Side-chain replacements at a nanobody interface

The target is the large polyvalent protein-associated domain-containing protein from the Terrabacteria group, or possibly one domain of it: MLTNEIVLKVFSDYLNRDTDFEVVLTSRGYTVMGFDNHRQDWNTVDYCPTPEALRDSLLNAYESFRELEITGGDRDLTEKEEAQIIEEQNALTALCEKEAAKCSS

The binder starts as this nanobody: QGQLVESGGGLVQPGGSLRLSCADAGDNFGLHLMAWYRQAPGKERELVARIYVPSTTYYADFVKGRFTISRDNAKSTLYLQMNSLKPEDTAMYYCARGLNLRRSSEYDYWGQGTRVTVSA

The two are predicted to dock like this:
């Protein structure tokens, strides 16, 4: 069964690299926060009431981070670059599923 | 599915200002790359500005500091502040919502557009 702890473990390397993005536990549950460089302040991006919502939120954040790493924001991704990011997202999803299977009763 | 509705277009004198808004009825607004594109009559649609998650922005070269893209996640609204408008900015302006999970190379959906006319 997928848990928030599994999701955070699987995404830990990404979260360490993306300094504009944090996951915190609030009274609303796990909450994804993004740093707004114009305001110099943190904004709520998403409230994640389930591990699946947290996983999907982090997959979206990962996609944006990787696009920016690849293009510098100066151009669109090529089809090959898009396919690479999709493959990376699929690998992260597969790791979540593999770890969740270890925890099934 | 989500829907984008642009507003704020209109007729303005050269040097004037407009603020475009794009309301997103879809879920998870703050998780998506958002963009403004424009299309003048007889021309290809072109990128104006893009805002990534959480906040990094990119502007086309022709913008040259005149426009500012921003968003308000609490209101699920994207903005384009347009200053120092020129006649060549006359176009239909569209907002677009970025890639969904596992969809490559496409925006999820686009608005119907708002017209901006800059004339003496």
């Amino acid at each position: 069964m997928l848990t928030n702890e599994i999701v955070l473990k699987v995404f830990s390397d990404y979260l360490n690299r993306d300094t504009d993005f944090e996951v915190v536990l609030t009274s609303r549950g796990y909450t994804v926060m993004g740093f707004d460089n114009h305001r110099q302040d943190w904004n709520t991006v998403d409230y994640c009431p389930t591990p699946e919502a947290l996983r999907d939120s982090l997959l979206n954040a990962y996609e944006s981070f990787r696009e920016l790493e690849i293009t510098g924001g100066d151009r669109d991704l090529t089809e090959k670059e898009e396919a690479q990011i999709i493959e990376e997202q699929n690998a992260l999803t597969a790791l979540c599923e593999k770890e969740a299977a270890k925890c099934s009763s | 599915q989500g829907q984008l509705v642009e507003s704020g277009g209109g007729l303005v004198q050269p040097g004037g200002s407009l603020r475009l808004s794009c309301a997103d009825a879809g879920d998870n607004f703050g998780l998506h790359l958002m963009a403004w594109y424009r299309q003048a009559p007889g021309k290809e649609r072109e990128l104006v500005a893009r805002i990534y998650v959480p906040s990094t922005t990119y502007y086309a070269d022709f913008v040259k500091g005149r426009f500012t893209i921003s968003r308000d996640n609490a209101k699920s609204t994207l903005y384009l502040q347009m200053n120092s408008l020129k006649p060549e900015d006359t176009a239909m302006y569209y907002c677009a919502r970025g890639l969904n999970l596992r969809r490559s190379s496409e925006y999820d959906y686009w608005g119907q557009g708002t017209r901006v006319t800059v004339s003496a």

The site is rich in acidic residues. A helical stretch of the target presents Asn60, Glu63, Ser64, Glu67 and Leu68, then leads into a loop bearing Gly73, Asp74 and Asp76, with Glu82 in the helix beyond. Strands and loops add Asp20, Phe21, Gly34 to Asn37, and Asp46. All three binding loops of the nanobody, CDR1 to CDR3, touch this surface. Residues are numbered sequentially along each chain, without an antibody scheme.

Every structure here is a computer model, and every outcome is predicted from such models rather than measured. Each step modifies the current lead, the best design so far, and is compared with it.

Step 1 combines L33V in CDR1 with Y52F in CDR2, and it outperforms the starting design in silico. Leu33 only grazes target Glu67, whereas the shorter Val33 rests against target Ser64. Phe52 keeps the tyrosine's contacts with target Glu67, Leu68 and Gly73, suggesting that the hydroxyl is dispensable. Both replacements are carried forward, though neither can be credited alone.

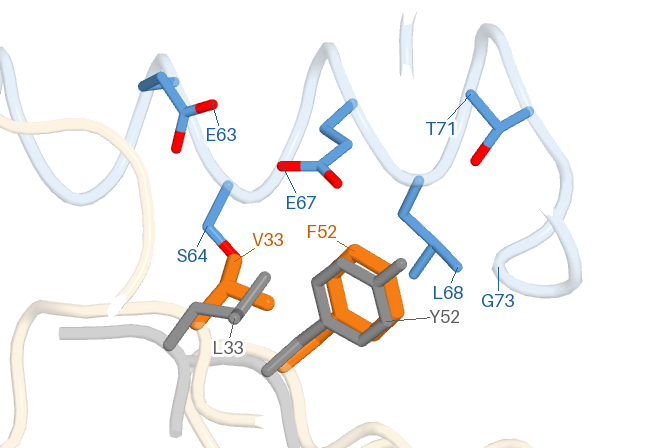
Y52F and L33V near target Ser64, Glu67, Leu68 and Gly73, with old side chains gray, new ones orange and target residues blue. The close-ups each come from a single predicted structure, whose polar contacts are dashed; only those that persist from model to model count as bonds in the text.

Step 2, L31F in CDR1 with L99R in CDR3, outperforms the current lead by a wide margin in silico. Phe31 lies against target Val45, Asp46, Ser57 and Asn60, as the leucine does. Leu99 offers only hydrocarbon to target Glu63 and Glu82, while Arg99 forms a salt bridge with Glu82, plausibly a better chemical match. Elsewhere, the backbone of binder Leu101 gains a hydrogen bond to target Glu63, while binder Arg50 and Arg102 lose theirs to target Arg75 and Thr93, respectively. The gain belongs to the pair, and both stay.

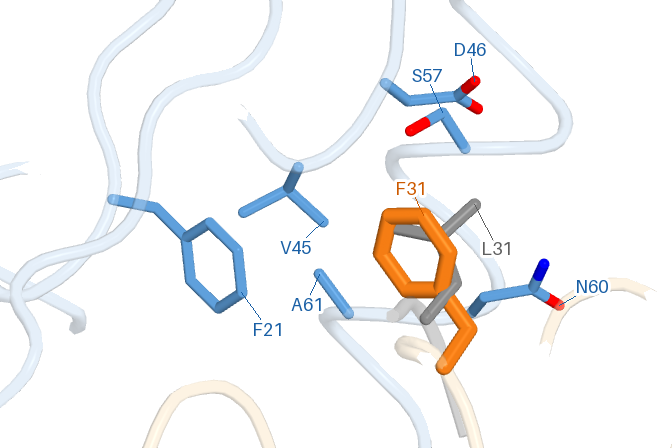
L31F among target Val45, Asp46, Ser57 and Asn60.

Step 3 makes R99D and N100L in CDR3 and underperforms badly in silico. Asp99 loses the salt bridge to target Glu82 and only brushes target Glu63. Leu100 touches target Asn60 but cannot make the asparagine's hydrogen bond to it. Either loss could matter, as could adding negative charge near glutamates. Neither replacement is kept.

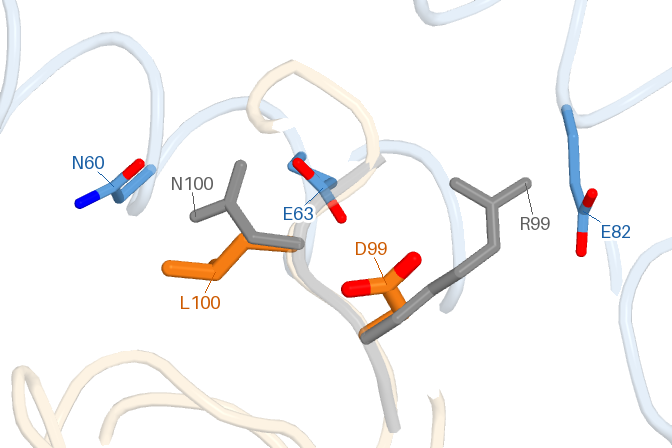
R99D and N100L with target Asn60, Glu63 and Glu82.

In step 4, V53I alone in CDR2 outperforms the current lead in silico. Like valine, Ile53 sits against target Phe21 and Ser64 and hydrogen-bonds to Ser64 through its backbone. Its extra carbon probably fills the space beside the aromatic ring more fully. Other contacts adjust: binder Phe31 trades target Val45 and Ser57 for Thr44, binder Pro54 reaches target Phe35, and the backbone of binder Arg71 bonds to target Asn43. Ile53 joins the lead.

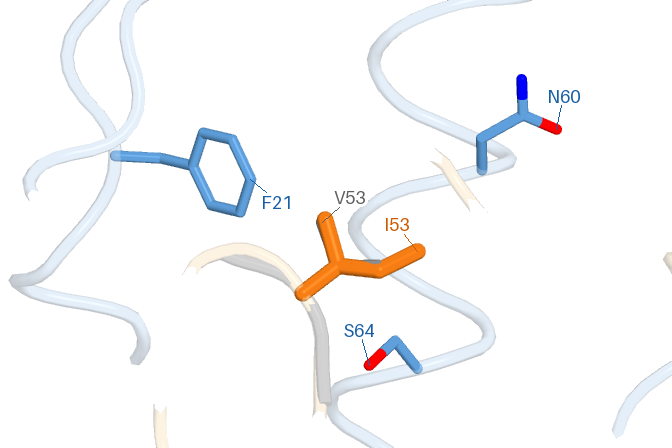
V53I beside target Phe21, Asn60 and Ser64.

Step 5 pairs T56D in CDR2 with R102Y in CDR3, and in silico it underperforms heavily. In the lead, Thr56 touches target Leu68, while Arg102 lies along target Leu59 and Gln89 and hydrogen-bonds to Asn60 and the Asp56 backbone. The variant cannot be placed reliably, so its contacts offer no explanation. The lead is unchanged.

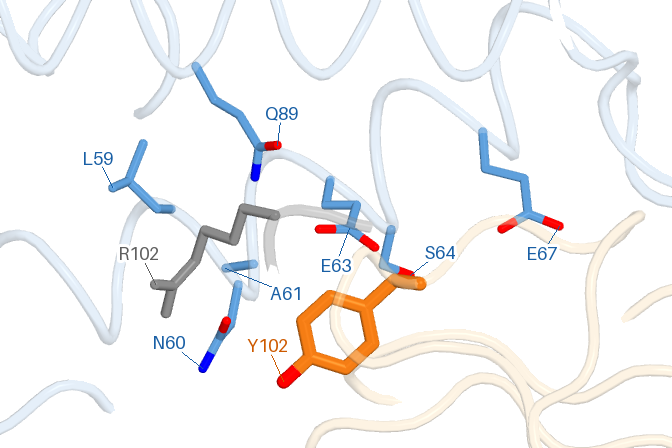
R102Y, with the variant overlaid on the earlier design's pose, near target Leu59, Asn60 and Gln89.

Step 6, S55G in CDR2, greatly underperforms in silico. Ser55 rests on target Asp36 and hydrogen-bonds to the backbone of target Asn37; glycine does neither and merely skims target Phe35. Binder Ile53 also loses target Phe21. Despite new contacts elsewhere, removing the hydroxyl and making the backbone more flexible probably unsettles the loop. Serine stays.

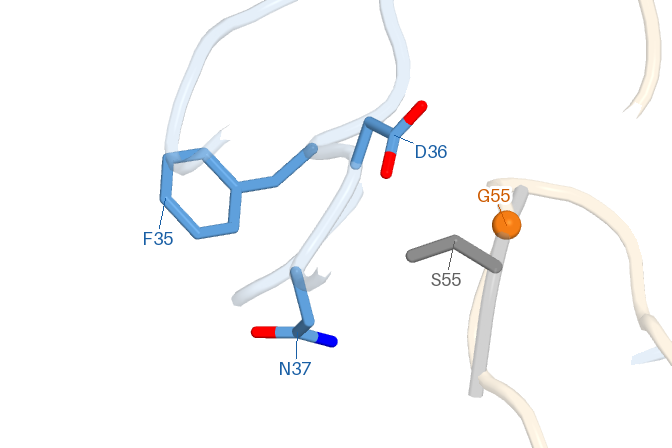
S55G alongside target Phe35, Asp36 and Asn37.

With V33S in CDR1, step 7 underperforms by a large margin in silico. Valine's contact with target Ser64 disappears, and serine finds no lasting partner. Binder Arg50 gains a salt bridge to target Glu67 but loses its hydrogen bond to target Gly73, so a new charge pair does not guarantee improvement. A compact nonpolar group seems to fit position 33, and valine is retained.

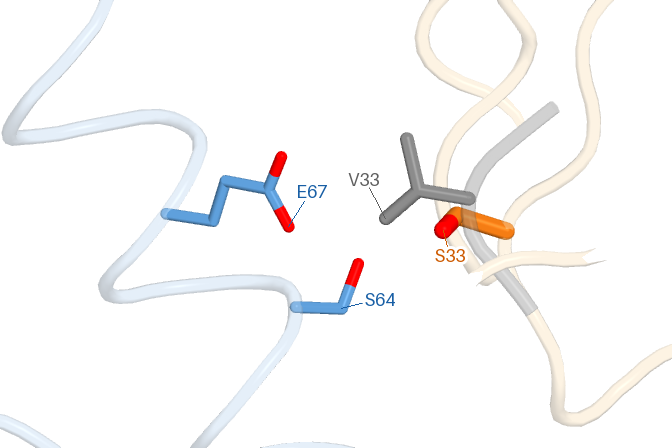
V33S with target Ser64 and Glu67.

Step 8 joins F31L to V33S and also underperforms severely in silico. Leu31 gives up target Thr44 and returns to its starting contacts, while Ser33 again loses target Ser64. Because V33S is so costly alone, this discarded pair says little about leucine versus phenylalanine.

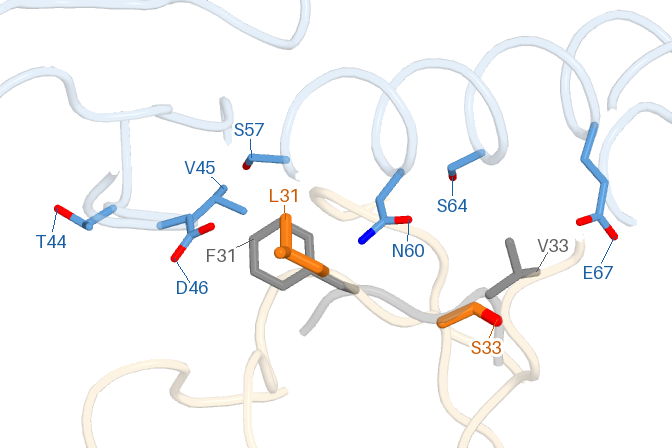
F31L and V33S with target Thr44, Asp46, Asn60 and Ser64.

Step 9 brings N100R and R102S into CDR3, and the design strongly underperforms in silico. Arg100, like Asn100 in the current lead, makes only glancing contact with target Asn60 and Glu63. Ser102 keeps none of the long arginine's hydrogen bonds or packing. Net charge is unchanged, which suggests that an arginine's placement matters more than its charge alone. Both replacements are dropped.

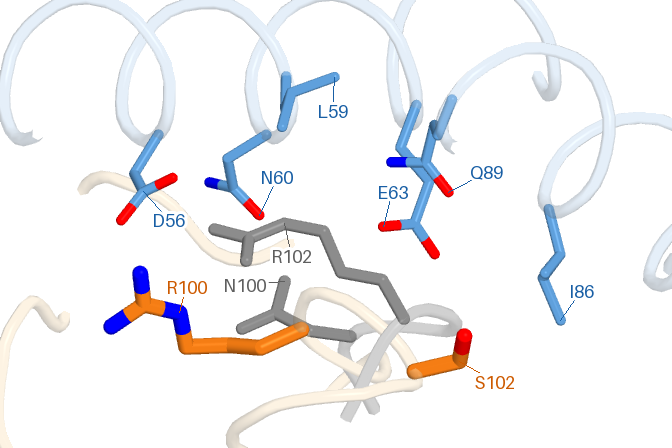
N100R and R102S near target Asp56, Leu59, Asn60, Glu63 and Gln89.

In step 10, F52W with R99S underperforms by far in silico. The first enlarges the ring lying against target Glu67, Leu68 and Gly73, and the second removes the charge that pairs with target Glu82. Crowding and a lost salt bridge are only conjectures, because no dependable arrangement of the complex emerges. The lead stands.

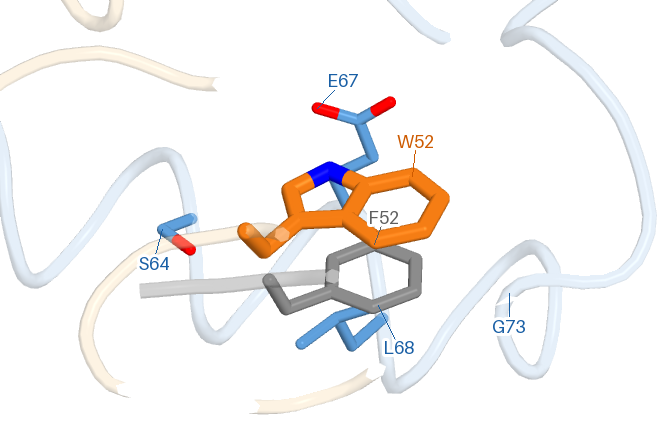
F52W beside target Glu67, Leu68 and Gly73.

Step 11 tries S55N and Y58V in CDR2 and underperforms sharply in silico. Asn55 still touches target Asp36 but, although polar, misses the hydrogen bond to target Asn37. Tyr58 spans target Gly73 and Asp74, whereas the smaller valine reaches only Gly73. Both losses may contribute, and the pair is set aside.

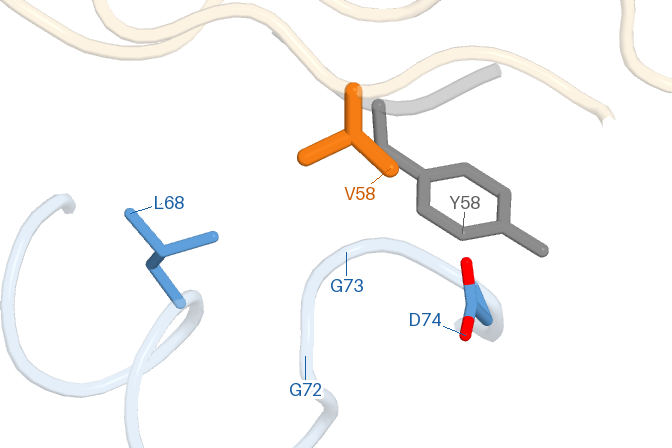
Y58V near target Gly72, Gly73 and Asp74.

Step 12, P54W plus R99Y, greatly underperforms the current lead in silico. Pro54 nestles among target Asp20, Phe21, Gly34 and Phe35, where tryptophan may be too bulky, and tyrosine cannot reproduce Arg99's salt bridge. The variant's placement is too uncertain to confirm either idea, and it is not kept.

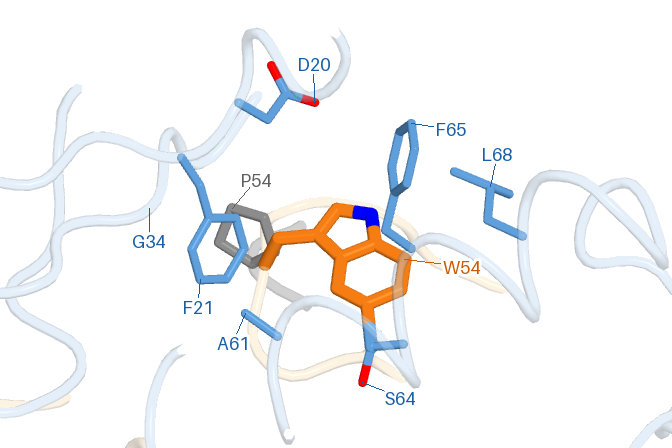
P54W among target Asp20, Phe21 and Gly34.

Step 13 makes I53H and Y58N, which together underperform badly in silico. A polar ring replaces the isoleucine next to target Phe21, and a short amide replaces the ring over target Gly73 and Asp74. Poorer packing is a reasonable guess, but the model settles on no trustworthy pose. The lead carries on.

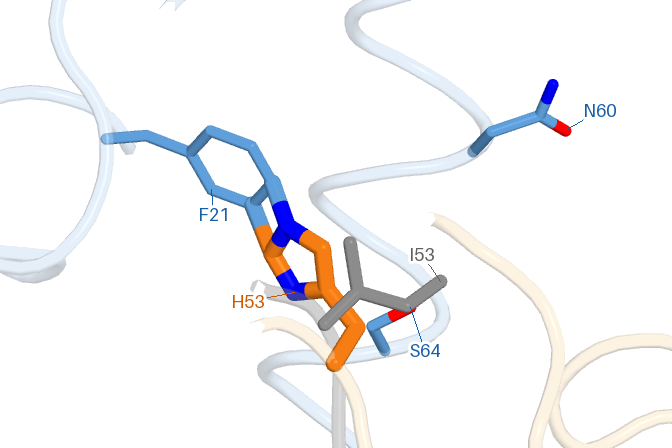
I53H with target Phe21, Asn60 and Ser64.

For step 14, F52N and I53T give a design that underperforms heavily in silico. Both make a hydrophobic side chain smaller and more polar, where the lead meets target Leu68 and Phe21, respectively. Lost nonpolar surface may be responsible, though again there is no reliable complex to inspect. Neither is adopted.

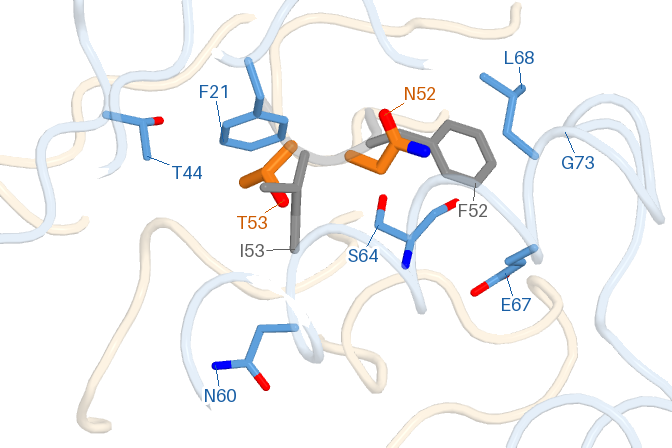
F52N and I53T, with the variant overlaid on the earlier design's pose, near target Phe21, Ser64, Glu67 and Leu68.

Step 15 couples S55A with Y58E and underperforms by a wide margin in silico. Ala55 keeps contact with target Asp36 but has no hydroxyl for target Asn37. Glu58 leaves target Gly73 and Asp74, perhaps repelled by the aspartate. The whole binder also shifts, which makes the cause harder to assign. The lead is retained.

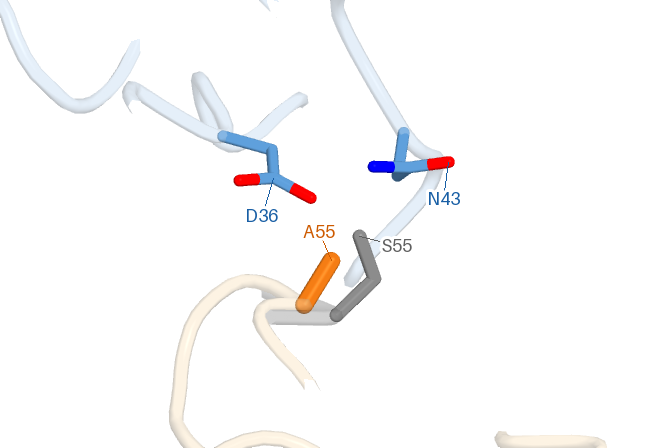
S55A near target Asp36 and Asn43, with the old binder superimposed on the new pose.

In step 16, the single CDR2 replacement R50H underperforms severely in silico. Arg50 lies against target Gly73, hydrogen-bonds to its backbone and forms a salt bridge with target Asp76. Histidine, shorter and mostly neutral, probably cannot do the same, although the variant yields no credible pose to check. Arginine remains.

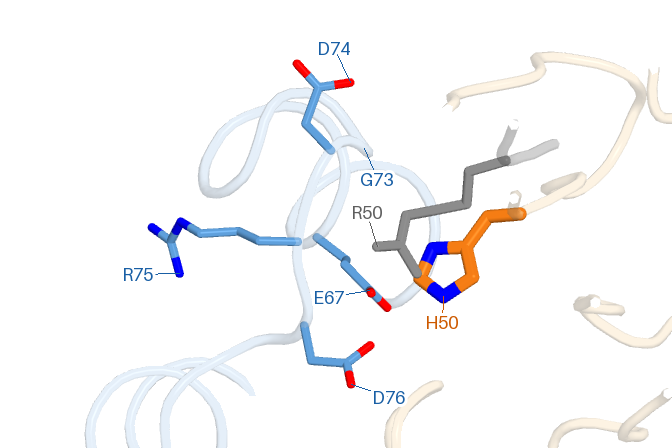
R50H with target Glu67, Gly73 and Asp76.

Step 17 is S55Y, which strongly underperforms in silico and is dropped. The tyrosine spreads over target Gly34, Phe35, Asp36 and Asn43, yet lacks serine's hydrogen bond to target Asn37, and binder Pro54 and Arg71 lose contacts. Glycine, asparagine and alanine miss that same bond, so it appears to matter more than broad contact.

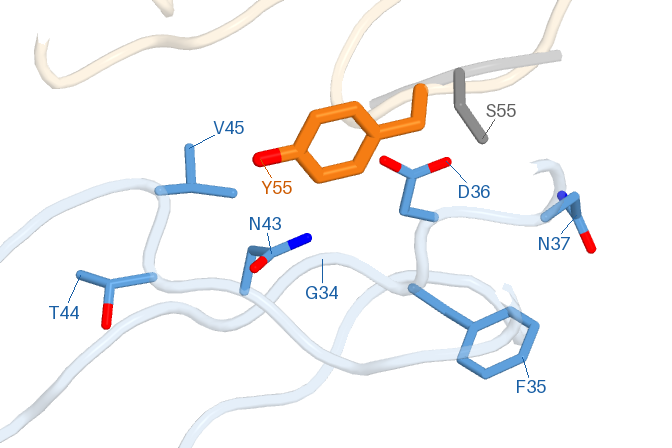
S55Y among target Gly34, Phe35, Asp36, Asn37 and Asn43.

Step 18, I53P with T56E, underperforms in silico. Pro53 still meets target Phe21 and Ser64 but loses the backbone hydrogen bond, consistent with proline having no amide hydrogen. Glu56 keeps threonine's contact with target Leu68 while bringing negative charge close to target Asp20. The preserved packing may explain why this setback is smaller than the others. Neither replacement is kept.

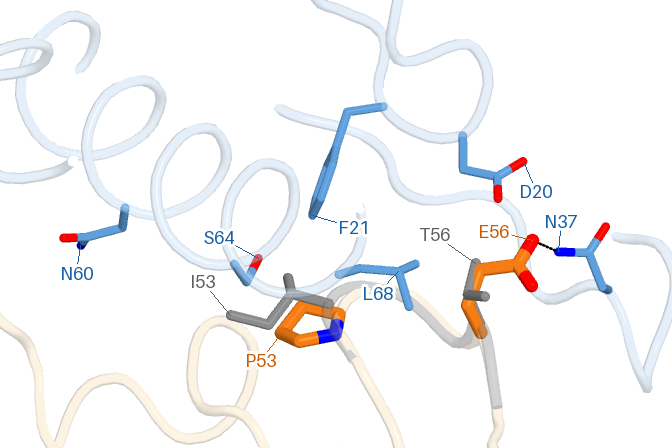
I53P and T56E near target Asp20, Phe21, Ser64 and Leu68.

The best design is therefore the lead from step 4, carrying L31F, L33V, Y52F, V53I and L99R. It far outperforms the start in silico, and its interface is modelled with confidence. Its sequence is: QGQLVESGGGLVQPGGSLRLSCADAGDNFGFHVMAWYRQAPGKERELVARIFIPSTTYYADFVKGRFTISRDNAKSTLYLQMNSLKPEDTAMYYCARGRNLRRSSEYDYWGQGTRVTVSA

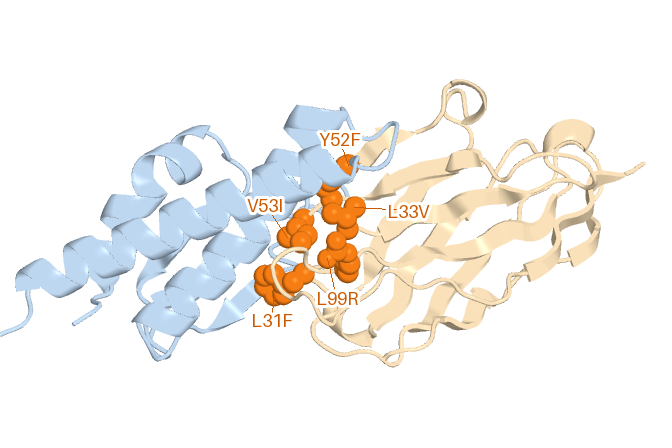
The whole final complex, with the target pale blue, the binder pale orange and side chains that differ from the start as orange spheres.

Against this target, the predictions favor nonpolar packing combined with well-placed arginines. On the binder, Val33 meets target Ser64, Phe52 meets target Glu67 and Leu68, and Ile53 and Pro54 meet target Phe21. The binder's aromatic Phe31 covers target Thr44, Asp46 and Asn60, and its Tyr58 covers target Gly73 and Asp74. Binder Arg50 and Arg99 pair with target Asp76 and Glu82, respectively, while binder Arg102 bonds to target Asp56 and Asn60. Framework residues, including Tyr37, Asp72 and Asn73, add polar contacts that no replacement tests.

The clearest preferences come from single replacements: valine at binder position 33, arginine at 50, isoleucine at 53, and serine at 55 for its bond to the target backbone. The others rest on paired changes and are less certain. The predictions argue against making the hydrophobic positions polar, adding bulk at 54 or 55, removing the engaged arginines, or bringing acidic side chains to this already acidic surface.